Residue replacements in a minibinder against a bacterial HPt domain-containing protein

The target is a bacterial HPt domain-containing protein.

Target sequence: MSDTLSVLDQNLAIQVVSGNKKLADDLLVMLIKELPEYTQDIQEELQNNNREELRKIIHKLHGGLRYVGAPALMDIVSRTDIELFELSDEQLKLNITRIYQEIDRLIKEEKYSKTQS

Starting binder sequence: MSEEEKLREIEDAFLEILKEHNGEIGFLEALSEVEELIEESGLPRDKVIEKLEEMKRKFDEELAAQ

Here is the predicted structure of the unmutated complex.
Amino acid sequence: MSDTLSVLDQNLAIQVVSGNKKLADDLLVMLIKELPEYTQDIQEELQNNNREELRKIIHKLHGGLRYVGAPALMDIVSRTDIELFELSDEQLKLNITRIYQEIDRLIKEEKYSKTQS
Amino acid sequence: MSEEEKLREIEDAFLEILKEHNGEIGFLEALSEVEELIEESGLPRDKVIEKLEEMKRKFDEELAAQ
Repeated sequence: MSDTLSVLDQNLAIQVVSGNKKLADDLLVMLIKELPEYTQDIQEELQNNNREELRKIIHKLHGGLRYVGAPALMDIVSRTDIELFELSDEQLKLNITRIYQEIDRLIKEEKYSKTQS
Repeated sequence: MSEEEKLREIEDAFLEILKEHNGEIGFLEALSEVEELIEESGLPRDKVIEKLEEMKRKFDEELAAQ
């Protein structure tokens, strides 16, 4: 099983920004604030059966994830971005469902980490 | 190319992205569009990202003041 990826990897986040923990935390907050809009946009384009626009949204999310330590979300988003036009309708819906799940997990994990600081 | 010239190249590219979108682009999305320039520069990533964040904030403030 290759599903041992963490929801939030603080060491990875800090490495991406040269050891700057404050910046890593700030970038995660920025991403978290935008995730609900990504979810809404993804759902809209999925309902419209518009793979071109859906690909643009997924690609933007993929790009932003480079700056945070969210390996589980990055894994499914990157696979979906790469494979978007090759996936069957059924597999695309499964991937999108997994993206929603990992978005929810990341939001909850980040909220919990703030209350434990 | 000097470190100052490399940083200026990144800054110019980032500013052009902000102008093309009239500020209606999120910071992380704009940042991802210049990631290759950042990697190629060899500059300290955190200092570059902090500078670009400051630029985005100033750009948004100036746009809002109009």

Every structure and every verdict on binding here comes from prediction, not measurement.

Asp46→Glu, in the binder's third helix, is predicted to weaken binding greatly. Aspartate lies against the target's Val17, Ser18 and Asn20, hydrogen bonding to Asn20 and, through its backbone, to Ser18. The longer glutamate keeps the Asn20 bond but trades Ser18 for the target's Leu23. Since the charge is unchanged, length is the likelier problem. The starting sequence remains the working design.

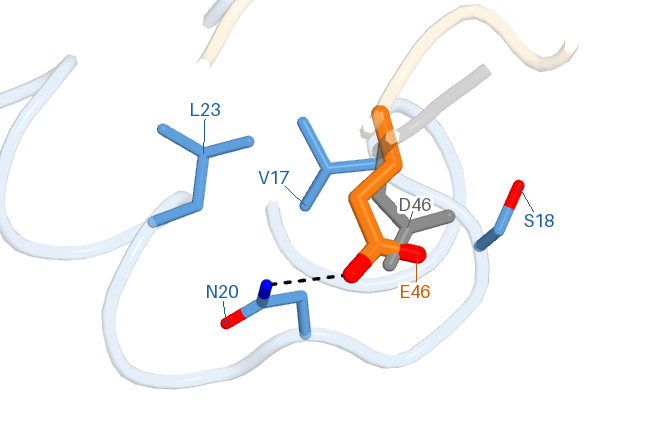
Asp46→Glu beside the target's Val17, Ser18, Asn20 and Leu23, with the old side chain gray, the new one orange and target residues blue. Dashes in these pictures mark polar contacts in a single prediction; the text goes by what most predictions agree on, which may be fewer bonds.

Asp46→Tyr is far inferior by the score. The variant cannot be placed reliably on the target, so its contacts are unknown. An aromatic ring may be too bulky to sit by the loop holding the target's Ser18 and Asn20.

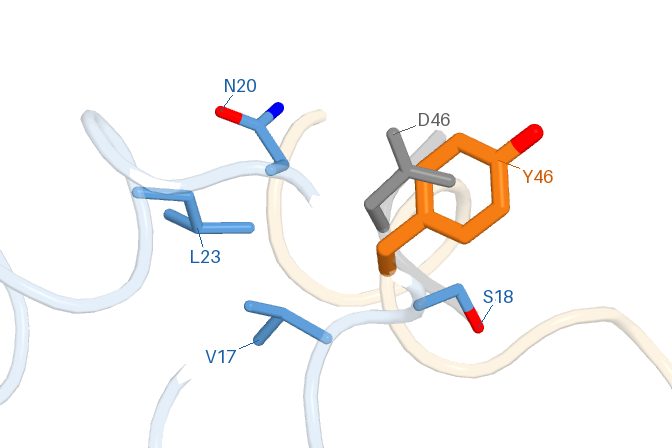
Asp46→Tyr with the target's Val17, Ser18, Asn20 and Leu23.

In the second helix, Phe27→Thr is expected to reduce affinity. Phenylalanine covers the target's Leu27 and Met30, whereas threonine reaches only Met30, probably leaving this hydrophobic patch less well buried.

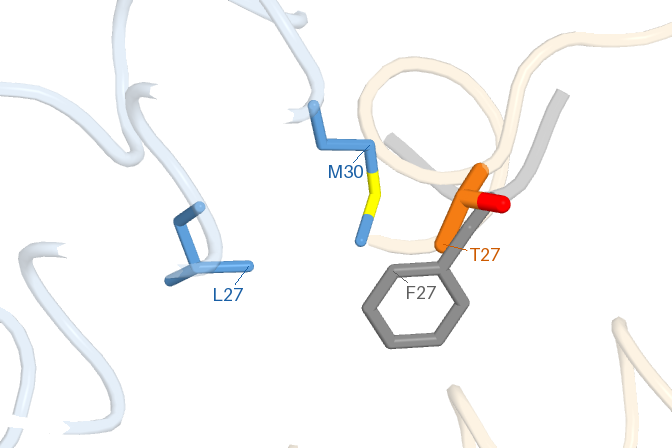
Phe27→Thr next to the target's Leu27 and Met30.

Together, Leu31→Ile in the second helix and Glu50→Gln in the third are predicted to weaken binding sharply. Isoleucine still touches the target's Tyr67 but loses the backbone hydrogen bond to it. Glutamine stays against the target's Leu23 but no longer bonds to Asn20. These lost bonds may explain the result, though neither replacement can be blamed alone.

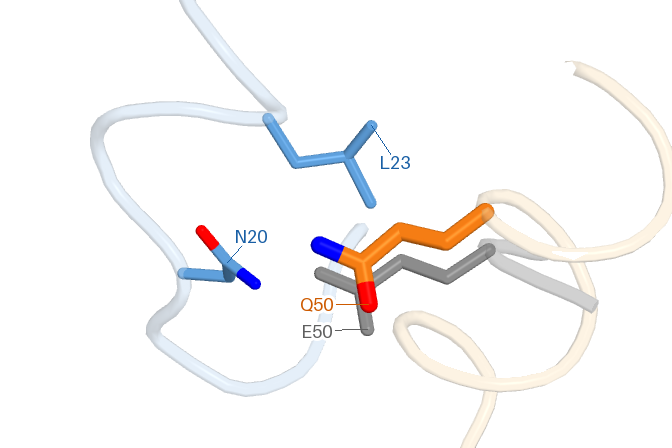
Glu50→Gln near the target's Asn20 and Leu23.

With Phe27→Asp, a large reduction in affinity is expected. No dependable binding geometry emerges. Aspartate removes the ring that meets the target's Leu27 and Met30 and offers them a charge instead, which may be why it fares worse than threonine.

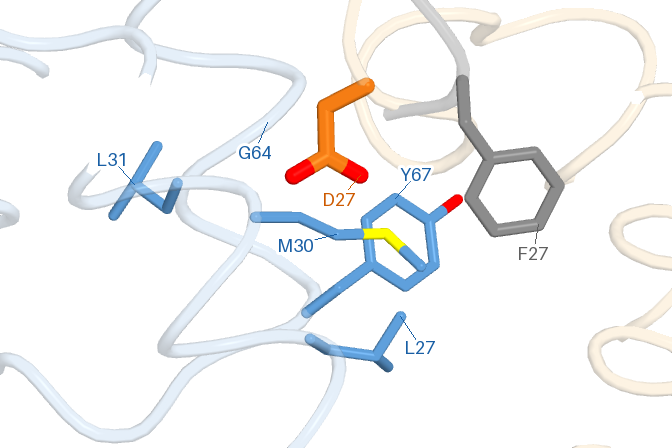
Phe27→Asp, laid onto the working design's pose, with the target's Leu27, Met30, Leu31 and Tyr67.

At the next position, Leu28→Asp is predicted to weaken binding severely. Leucine nestles among the target's Met30, Leu31 and Tyr67, while the variant's placement is uncertain. Burying a carboxylate among these largely nonpolar side chains would presumably be costly.

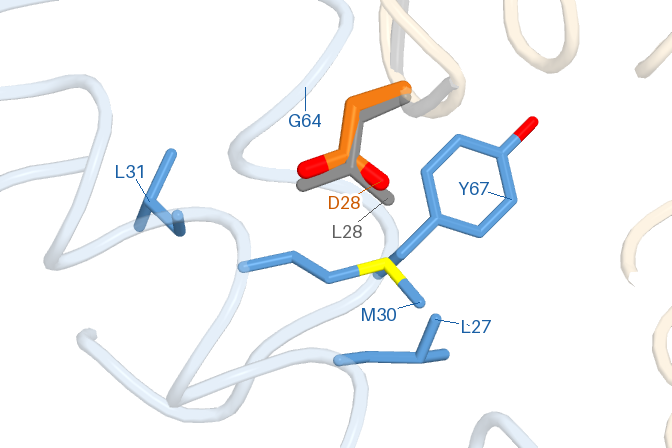
Leu28→Asp, laid onto the working design's pose, among the target's Leu27, Met30, Leu31 and Tyr67.

The variant combining Asp46→Met and Glu53→Met, both in the third helix, is far inferior by the score. Met53 rests on the target's Leu23 and Met30, which glutamate only grazes. Met46 also meets Leu23, but gives up aspartate's hydrogen bonds to the target's Ser18 and Asn20, and the binder's Arg45 loses its bond to the target's Val16 backbone. The added nonpolar contact apparently cannot replace this polar network, although the two replacements are not tested separately.

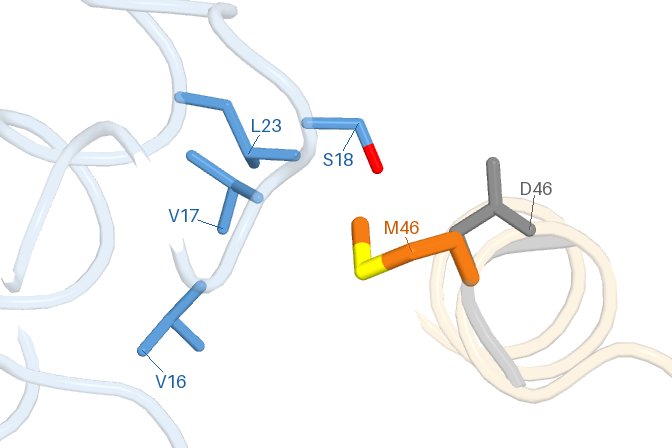
Asp46→Met, with the old binder laid onto the new pose, beside the target's Val16, Val17, Ser18 and Leu23.

Arg45→Trp, early in the third helix, is expected to reduce affinity greatly. Arginine hydrogen bonds to the backbone of the target's Val16, and its own backbone bonds to the target's Ser18. The variant yields no trustworthy arrangement, perhaps because the rigid indole fits poorly there.

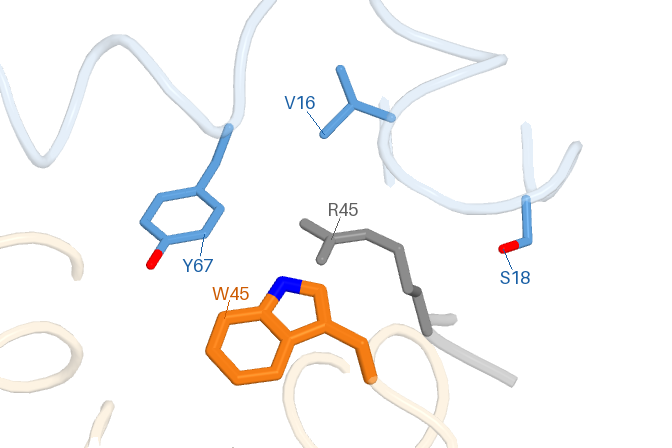
Arg45→Trp with the target's Val16, Ser18 and Tyr67.

Pairing Phe27→Val with Glu29→Met in the second helix is predicted to weaken binding by a wide margin. Valine offers less surface to the target's Leu27 and Met30, and methionine cannot form glutamate's salt bridge with the target's Lys60. Either could matter, but the modelled complex is too uncertain to say.

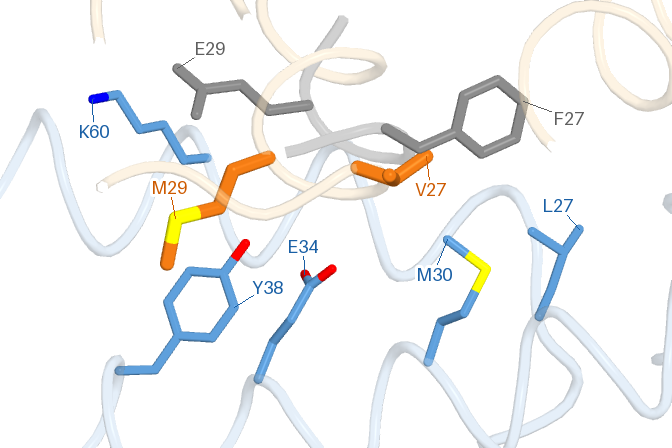
Phe27→Val and Glu29→Met with the target's Leu27, Met30, Glu34, Tyr38 and Lys60.

By the score, Glu29→Tyr is inferior to the working design. The salt bridge with the target's Lys60 becomes a hydrogen bond, and the backbone gains a bond to the target's Glu34. The binder also shifts, so that its Leu28 leaves the target's Tyr67 while its third helix picks up other contacts. Accommodating the ring may cost more than these repay.

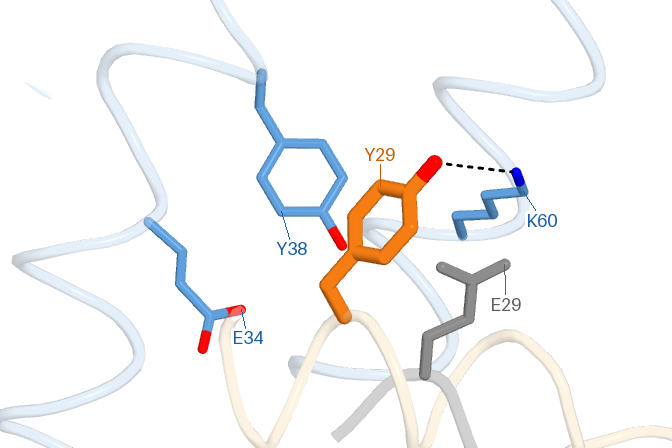
Glu29→Tyr near the target's Glu34, Tyr38 and Lys60.

Glu29→Ser is predicted to strengthen binding. Serine gives up the salt bridge with the target's Lys60 and hydrogen bonds to the target's Glu34 and Tyr38. The backbones of the binder's Phe27, Leu28 and Ser29 all bond to Glu34, and Leu28 gains contact with the target's Leu27, although the binder's Asp46 loses some packing. Such backbone bonds also appear in inferior variants, so the small side chain and its hydroxyl probably make the difference. This variant becomes the working design.

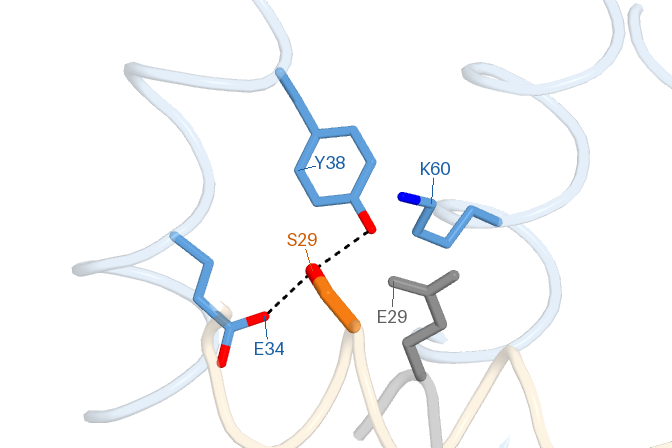
Glu29→Ser near the target's Glu34, Tyr38 and Lys60.

Further along the second helix, Glu35→Trp is expected to reduce affinity sharply. In the working design, glutamate forms a salt bridge with the target's Arg66 and a hydrogen bond with its Tyr67. Tryptophan leans on the target's Gly63 and Arg66 but makes neither bond, suggesting that this site values polar partners over bulk.

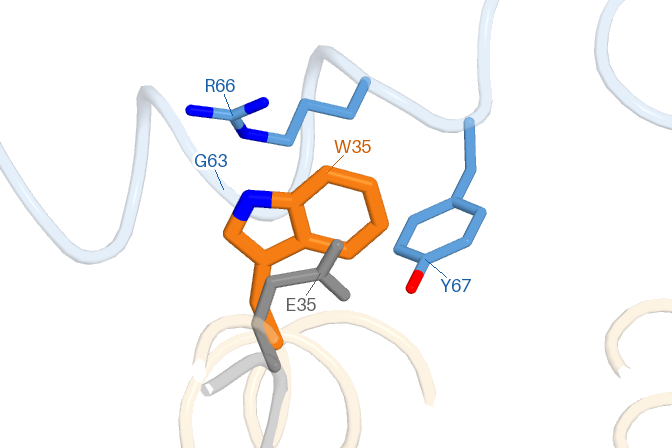
Glu35→Trp beside the target's Gly63, Arg66 and Tyr67.

Made together, Glu35→Asn and Arg45→Glu are expected to enhance affinity. Asparagine loses the salt bridge with the target's Arg66, but keeps the Tyr67 hydrogen bond and adds one to the target's Gly63 backbone. Arg45 bonds to the target's backbone at Val16 and Arg66, yet sits close to the positive charge of Arg66; glutamate bonds to the target's Ser18 instead. The gain may come from asparagine's fit, from relief of charge repulsion, or from both. Both replacements join Ser29 in the working design.

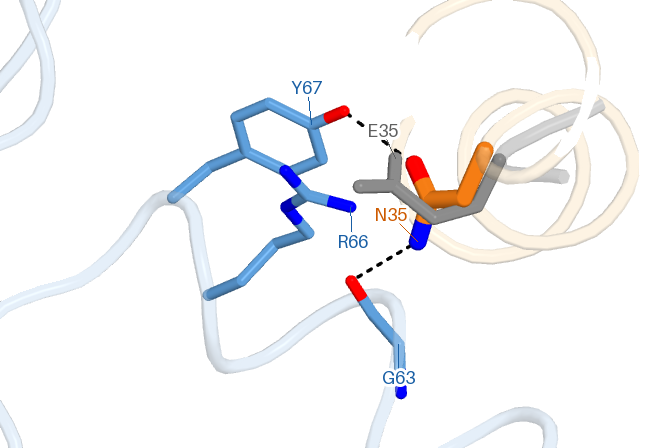
Glu35→Asn beside the target's Gly63, Arg66 and Tyr67.

Leu28→Tyr is far inferior by the score. Tyrosine keeps most of leucine's contacts, hydrogen bonds to the target's Leu27 backbone and reaches its Gly64 and Val68, but no longer touches its Tyr67. Meanwhile, the binder's Ser32 and Asn35 lose their hold on the target's Gly63. The larger ring may be wedging the second helix away from that spot.

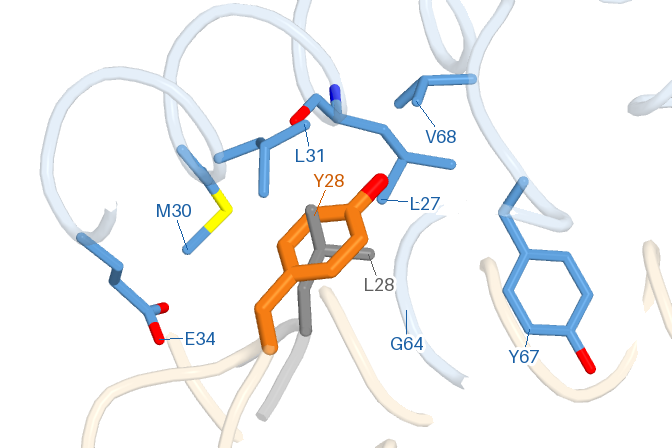
Leu28→Tyr among the target's Leu27, Met30, Leu31, Gly64, Tyr67 and Val68.

For Phe27→Glu with Asn35→Leu, the prediction is greatly weakened binding. The variant has no reliable docked position. It puts a charge where the binder meets the target's Leu27 and removes the amide that bonds to the target's Gly63 and Tyr67, and either mismatch could be responsible.

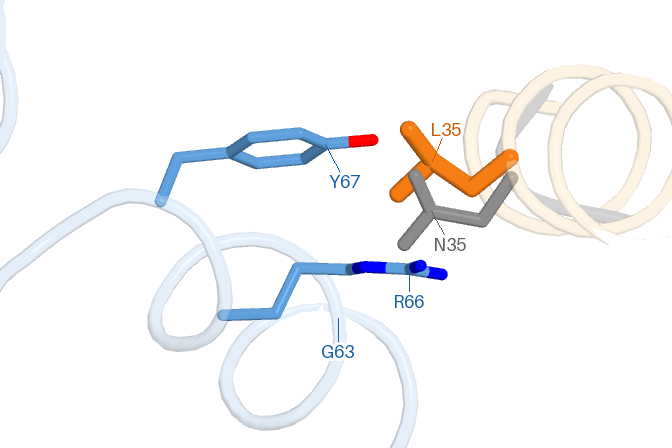
Asn35→Leu, laid onto the working design's pose, with the target's Gly63, Arg66 and Tyr67.

Glu45→Ala leaves predicted affinity essentially unchanged. Alanine only brushes the target's Ser18, where glutamate makes a hydrogen bond, so that bond seems to add little. If position 45 contributes to the earlier gain, removing arginine probably matters more than adding glutamate. The working design keeps Glu45.

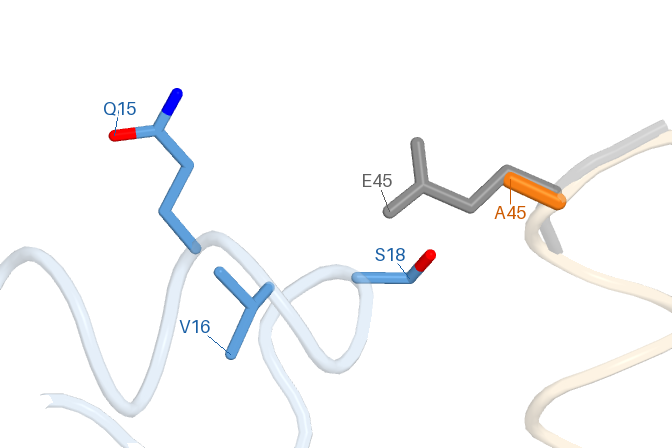
Glu45→Ala near the target's Gln15, Val16 and Ser18.

The best design overall carries Glu29→Ser, Glu35→Asn and Arg45→Glu. It is far superior to the start by the score, and its interface is predicted with confidence.

Final binder sequence: MSEEEKLREIEDAFLEILKEHNGEIGFLSALSEVNELIEESGLPEDKVIEKLEEMKRKFDEELAAQ

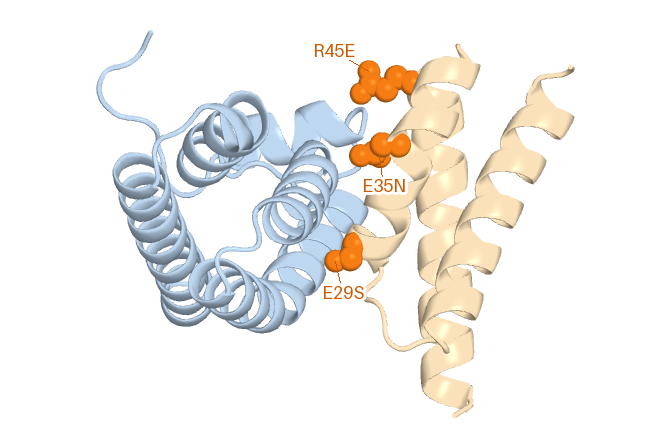
The final complex, with the target pale blue, the binder pale orange and the side chains that differ from the start as orange spheres.

The predictions favor a binder whose second helix lays hydrophobic side chains on the target's Leu27, Met30, Leu31 and Tyr67. The binder's Phe27 and Leu28 serve best among the residues tried, with its Leu31 and the third helix's Leu52 also covering Tyr67. Negative charges at positions 27 and 28 are disfavored, as are a smaller residue at 27 and tyrosine at 28.

Around this core, they favor compact hydrogen-bonding residues: Ser29 facing the target's Glu34 and Tyr38, and Asn35, introduced only alongside Glu45, facing its Gly63 and Tyr67. In the final model, the binder's Glu33 and Glu39 form salt bridges with the target's Lys60 and Arg66, respectively. Near the target's Ser18 and Asn20, binder position 45 accepts glutamate or alanine, while aspartate outperforms every alternative tried at 46 in the starting design. The predictions argue against large aromatic side chains at positions 29, 35, 45 and 46.